User: How can a nanobody grip a site that mixes water-avoiding side chains with charged and polar groups, which need partners when buried? The target is a bacterial DUF559 domain-containing protein.

Target: MTDAEKLLWSKLRNKQILGLQFYRQKPLLNFIVDFYCSSVNLVIECDGSQHYTNEGLEADRVRDEALAQLGLRVLRFDNGQVLREIDGVVQVVYQFIQQESPLY

Starting nanobody: QVQLQESGGGLVQAGGSLRLSCAASGFTVIWRYMGWYRQAPGKEREFVAWIDLLGSTDYADSVKGRFTISRDNAKNTVYLQMNSLKPEDTAVYYCARGDGSSRRDADYWGQGTQVTVSS

Structure prediction before any mutation:
């Protein structure tokens, strides 16, 4: 795991977010997603610079469409943003779950 | 399906103001990185402004202090307030959605709106 992934995991683990269980490095379809919470159908990704090629952009679109067909929502954060603004990242995750999940 | 629809462009005299709007459908703007780019005739497309998921903003040096990006969740719309306009601001302005990173190319673009600043 990258430093950004380690830092974000330190805030997601142990049901710290609304009592919800997150998993890391979860295989879904043919992909491994960074973080996953089944209770609210949420995937969280920490993106590095390798996603900035044309091939990476197309792969991201294909992946997002496939995950959406399973009913999964994806939040993506830049690694630098996670490292520099972790409290803001966590707040966005809270807000997303509370505003976009019908069970919360 | 994702759509971005710009409006608010036009002809304005130097020193004037315009507000561009980008109405989005098929996704929610506050959960995405959103931005504005512009392209003058014969020039490459250039970055103007971004807003990220945290509400943090960034601007090209050439527009800093004069332009403000903002968003309205209720209308699912992103704005670009352009003040103190100069002839060099003349361009087609494009709304853009980020592909999940604040530092990369957009995965969707609007059709653009023309801004013309006369001297």
């Amino acid at each position: 795991m990258t430093d950004a992934e380690k830092l974000l995991w330190s805030k997601l683990r142990n049901k710290q977010i609304l009592g919800l269980q997150f998993y890391r490095q979860k295989p879904l379809l043919n992909f491994i997603v960074d973080f996953y919470c089944s209770s609210v159908n949420l995937v969280i990704e920490c993106d590095g610079s390798q996603h900035y090629t044309n091939e990476g952009l197309e792969a991201d679109r294909v992946r997002d469409e496939a995950l959406a067909q399973l009913g999964l929502r994806v939040l993506r954060f830049d690694n630098g943003q996670v490292l520099r603004e972790i409290d803001g990242v966590v707040q966005v995750v809270y807000q997303f779950i509370q505003q976009e999940s019908p069970l919360y | 399906q994702v759509q971005l629809q710009e409006s608010g462009g036009g002809l304005v005299q130097a020193g004037g103001s315009l507000r561009l709007s980008c109405a989005a459908s098929g996704f929610t703007v506050i959960w995405r990185y959103m931005g504005w780019y512009r392209q003058a005739p014969g020039k490459e497309r250039e970055f103007v402004a971004w807003i990220d998921l945290l509400g943090s903003t960034d601007y090209a040096d050439s527009v800093k202090g004069r332009f403000t990006i903002s968003r309205d969740n209720a209308k699912n719309t992103v704005y670009l307030q352009m003040n103190s306009l100069k002839p060099e601001d003349t361009a087609v302005y494009y709304c853009a959605r980020g592909d999940g990173s604040s530092r990369r190319d957009a995965d969707y673009w609007g059709q653009g709106t023309q801004v013309t600043v006369s001297s």

Reply: The structures and binding effects discussed here all come from computation, with none measured. Numbering runs sequentially along each chain rather than following an antibody scheme.

User: Binder W31, in CDR1, lies against target V92, Q95, F96, Q99 and E100, and hydrogen-bonds to E100. What does W31V do?

Reply: Predicted binding is far weaker, with no reliable pose. Valine probably cannot cover the helix surface that tryptophan spans, and its side chain cannot hydrogen-bond.

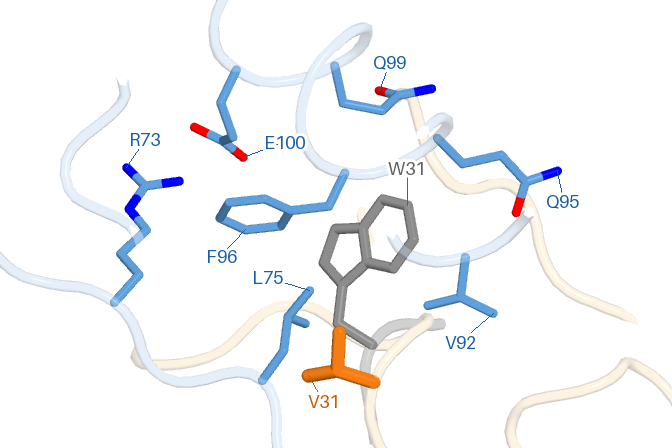
W31V near target V92, F96 and E100, with the old side chain gray, the new one orange and target residues blue. Each close-up shows one of several predicted models, with close polar atoms joined by dashes; the description keeps to bonds found in a majority of the models.

User: What about W31R+D99V? Besides that tryptophan, it replaces CDR3's D99, which touches target L57 and sits near target D60.

Reply: This variant is expected to reduce affinity sharply. Its placement is uncertain, so contacts cannot explain the result, though losing the aromatic ring is a plausible cause.

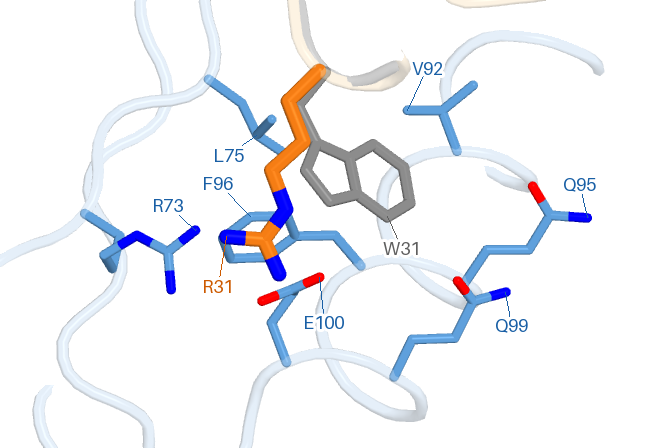
W31R overlaid on the parent's pose, near target V92, F96 and E100.

User: In CDR2, L54 rests on target E85, G88 and V92. How does L54Y fare?

Reply: The predicted effect is strongly negative, and no convincing complex emerges. Tyrosine may be too bulky for the space beside target G88.

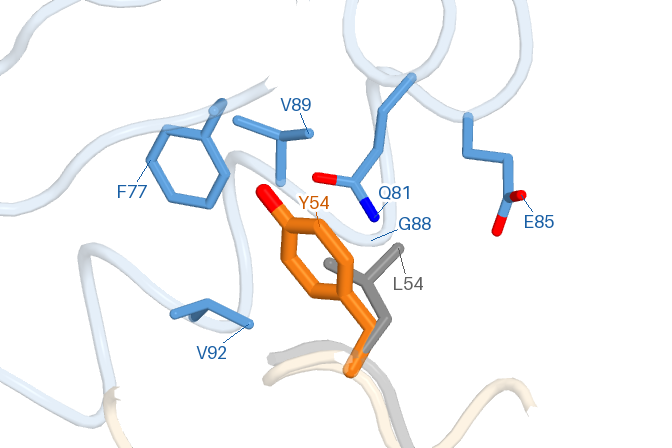
L54Y superimposed on the parent's pose, near target E85, G88 and V92.

User: And D99L, replacing the aspartate beside target L57 and D60?

Reply: Predicted binding is stronger, and D99L enters the parent sequence. Leucine keeps the contact with target L57, while binder S101 gains hydrogen bonds to target D47 and contact with target D78. Removing repulsion between two negative charges probably lets the loop settle.

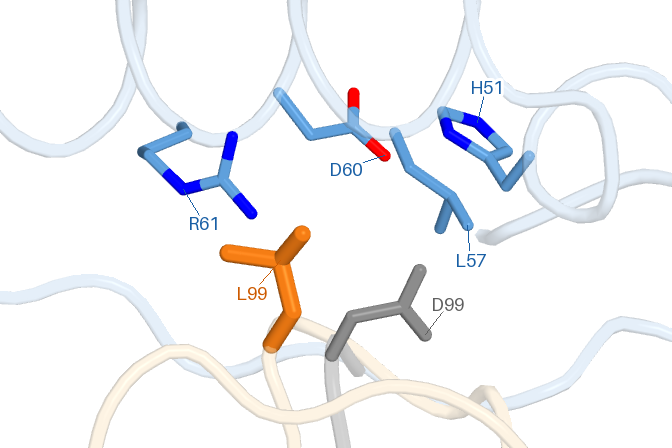
D99L beside target L57, D60 and R61.

User: Binder L54 now touches target F77, Q81, E85, G88, V89 and V92, and CDR3's D105 meets target L57. What happens with L54V+D105Y?

Reply: The pair is expected to reduce affinity. Tyrosine still meets target L57, but valine reaches only target G88, V89 and V92. Its shorter reach may be responsible, although neither change is isolated.

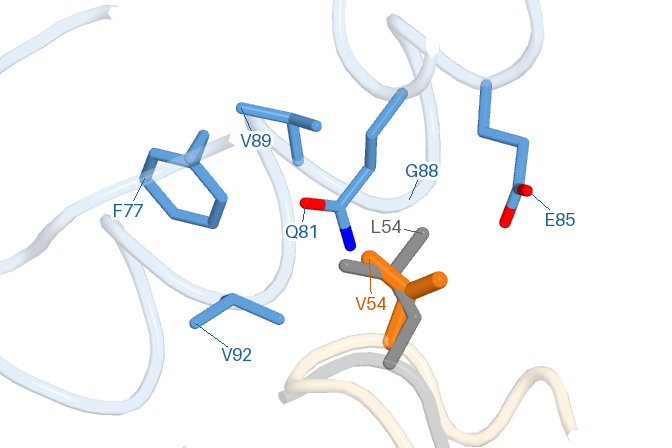
L54V near target F77, G88, V89 and V92.

User: What does W31Y do where tryptophan covers the target helix from V92 to E100?

Reply: Predicted binding is weaker. Tyrosine retains most contacts, adds target L75, and hydrogen-bonds to target Q99 instead of E100. Its smaller ring may cover this surface less effectively.

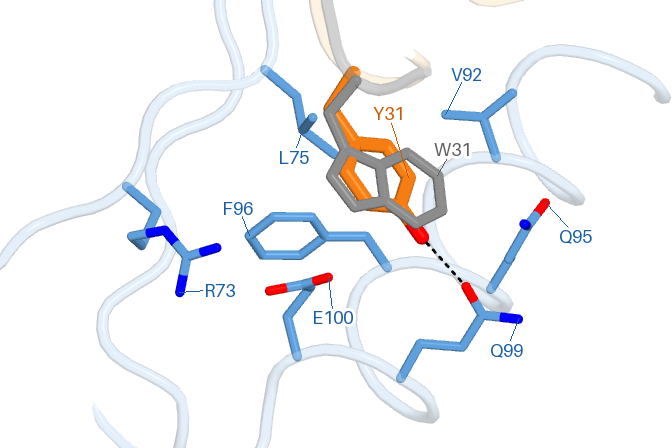
W31Y among target L75, F96, Q99 and E100.

User: CDR2's D52 hydrogen-bonds to target Q81, while binder D105 touches target L57. How about D52S+D105R?

Reply: Expected affinity is essentially unchanged, so the parent sequence stays. Serine preserves the bond to target Q81, binder Y33 and S56 add contacts there, and arginine touches target Y52 and L57. These extra contacts apparently offer no net benefit.

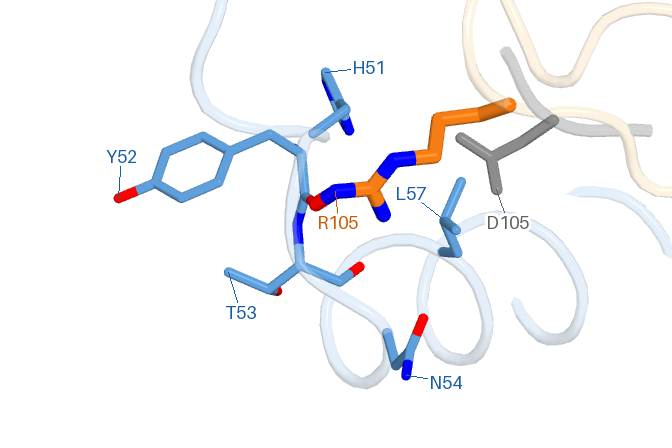
D105R near target Y52 and L57.

User: T28N+L54S changes a CDR1 threonine that grazes target E100 and the leucine lying against target F77, V89 and V92. What follows?

Reply: A large drop in affinity is predicted, with no dependable pose. Losing leucine's nonpolar bulk is a likely cause, but this variant cannot separate the changes.

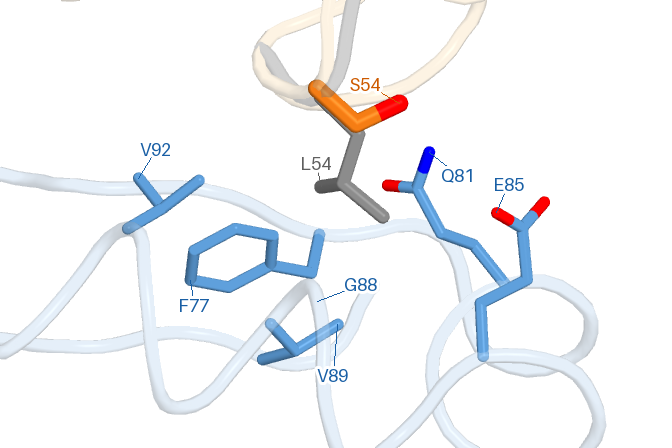
L54S placed on the parent's pose, near target F77, V89 and V92.

User: In CDR3, G100 only brushes target D47 and R76, and binder A106 has no consistent target contact. What about G100H+A106P?

Reply: Together they are expected to enhance affinity, and both join the parent sequence. Histidine nestles among target H51, Y52, L57, D60 and R76, hydrogen-bonding to D60 and the H51 backbone. Binder Y33 gains a bond to the target R76 backbone, and binder L99 shifts from target L57 to D60. Binder S101 gains a bond to target D78 but loses its backbone bond to target D47.

Histidine probably fills unused space while satisfying polar groups, and proline may stiffen the loop. Their separate contributions are unknown.

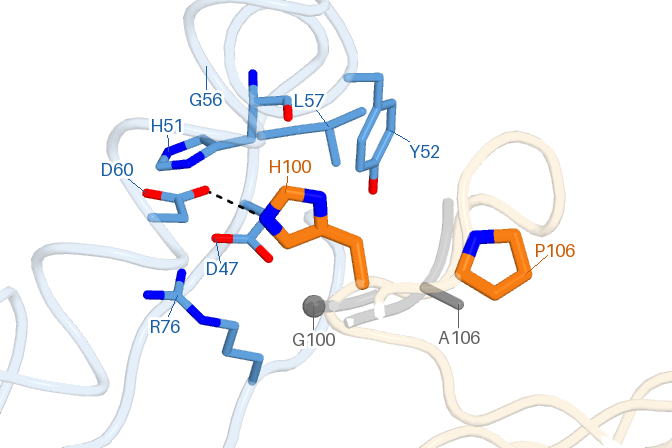
G100H+A106P with target H51, Y52, L57, D60 and R76.

User: Binder W31 now touches target L75 as well as the helix, and CDR2's L53 contacts target F77 and V92. How does W31Y+L53I compare?

Reply: The predicted effect is about neutral, and neither change is kept. Tyrosine touches target L75, V92 and F96 and bonds to Q99, while isoleucine retains leucine's partners. The contacts do not explain why W31Y is tolerated here, and both L53I and the newer parent sequence could matter.

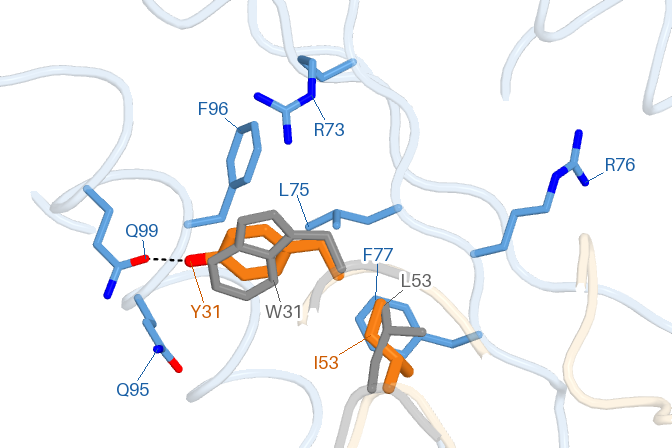
W31Y+L53I near target L75, F77, F96 and Q99.

User: And L53T, at that same contact with target F77 and V92?

Reply: This change is expected to reduce affinity. Threonine hydrogen-bonds to target Q81 but gives up both nonpolar contacts, and binder W31 loses target L75. The new bond probably cannot repay the lost hydrophobic packing.

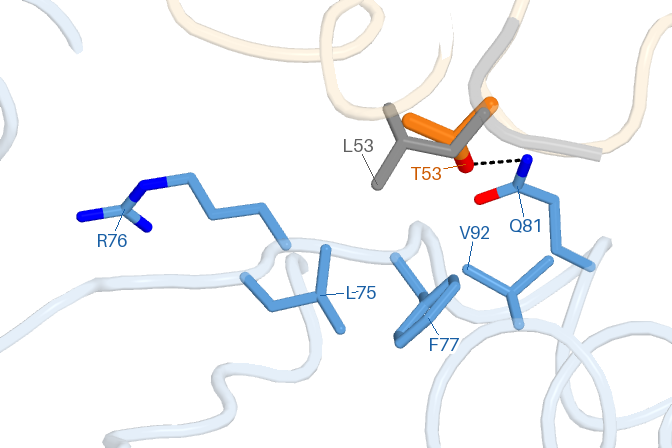
L53T beside target F77, Q81 and V92.

User: CDR2's S56 scarcely reaches target E85. What does S56R do?

Reply: Predicted binding stays about the same, so serine remains. Arginine lies against target E85 and forms a salt bridge, whose benefit may be offset by stripping water from the charges.

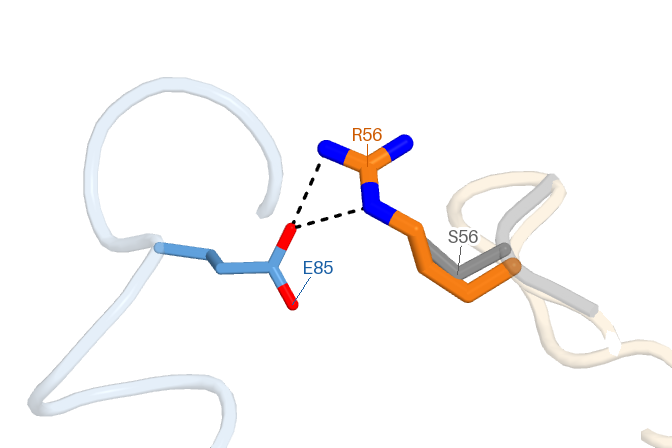
S56R beside target E85.

User: What about H100R+D105R? Binder H100 bonds to target H51 and D60, and binder D105 touches target L57.

Reply: The predicted effect is negative. Binder R100 forms a salt bridge with target D60 and touches D47 and H51, but lacks histidine's backbone bond and contacts with target Y52, L57 and R76. Binder R105 has no stable partner, and binder Y33 and R104 lose their bonds to the target backbone. The pair seems to disrupt more than charge pairing restores.

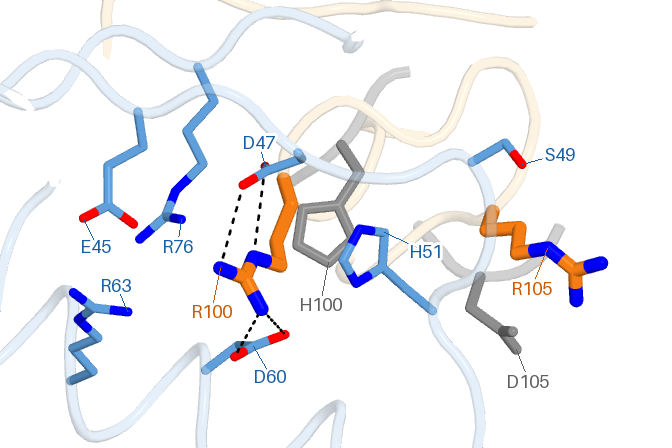
H100R+D105R with target D47, H51, D60 and R76.

User: How does H100M fare in place of that histidine between target H51 and D60?

Reply: Predicted binding is much weaker. Methionine touches target D47, H51, Y52, L57 and D60 but makes neither of histidine's hydrogen bonds, and binder R104 loses its bond to target Y52. This suggests that filling the space is insufficient without suitable polar groups.

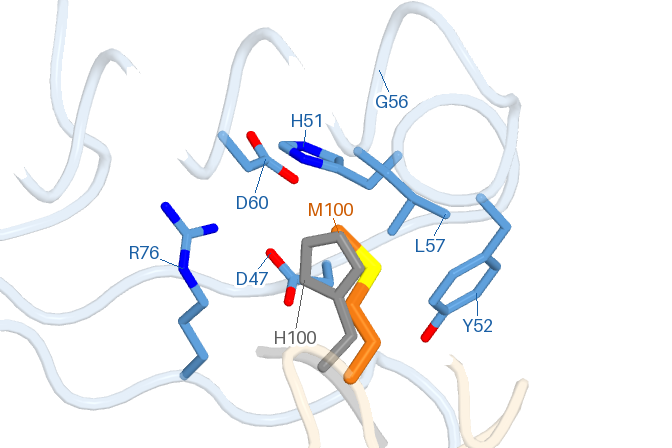
H100M among target H51, Y52, L57 and D60.

User: And S56K, at the serine just within reach of target E85?

Reply: Expected affinity hardly moves, and the parent sequence stands. Lysine also forms a salt bridge with target E85, which may be too exposed to water to contribute much.

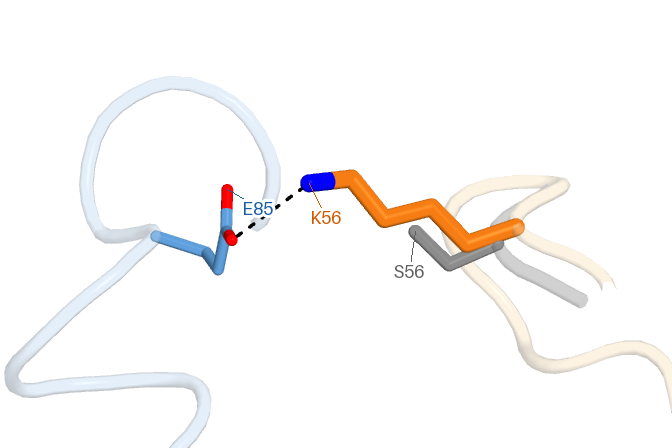
S56K next to target E85.

User: What does L54S do alone, where leucine contacts target F77, E85, G88, V89 and V92?

Reply: It is expected to reduce affinity greatly, and no credible pose remains. Small, polar serine probably leaves this largely nonpolar patch uncovered.

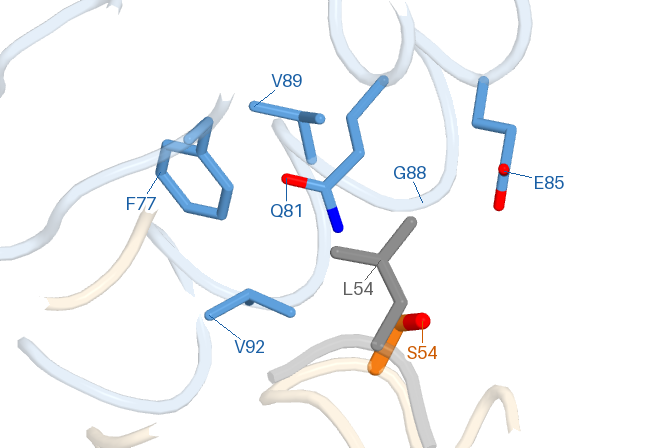
L54S overlaid on the parent's pose, near target F77, G88, V89 and V92.

User: Which design is best overall?

Reply: The one carrying D99L+G100H+A106P. Its predicted binding is far stronger than the starting nanobody's, with moderate confidence in the modelled interface.

Final nanobody: QVQLQESGGGLVQAGGSLRLSCAASGFTVIWRYMGWYRQAPGKEREFVAWIDLLGSTDYADSVKGRFTISRDNAKNTVYLQMNSLKPEDTAVYYCARGLHSSRRDPDYWGQGTQVTVSS

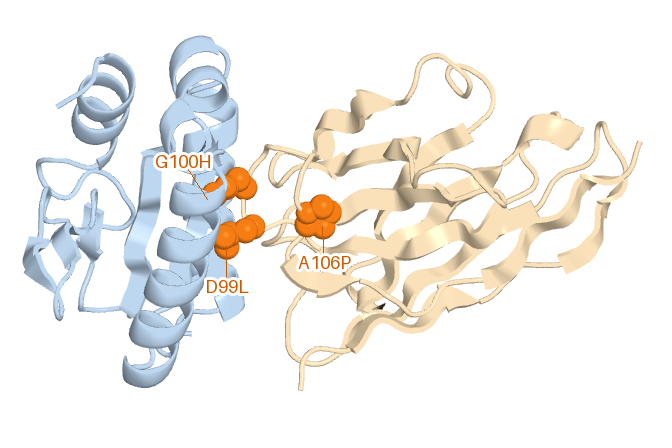
The final complex, with the target pale blue, the binder pale orange and the side chains of D99L+G100H+A106P as orange spheres.

User: What does this target want from a binder?

Reply: On the nonpolar patch around target F77, V92 and F96, the predictions favor a large aromatic residue at binder position 31, preferably tryptophan, and leucines at 53 and 54. Isoleucine may serve at 53. Every variant replacing binder L54 has weaker predicted binding, whether the substitute is smaller, larger or polar.

Near target D60, they favor uncharged leucine at binder position 99 and histidine, which both packs and hydrogen-bonds, at 100. Binder P106 accompanies them, with its own role unresolved. Binder Y33, D52, S101 and R104 supply further hydrogen bonds.

The predictions argue against an acidic residue at binder position 99, trading hydrophobic packing for a polar contact at 53, or giving up histidine's bonds at 100. Added salt bridges to target E85 bring no expected gain.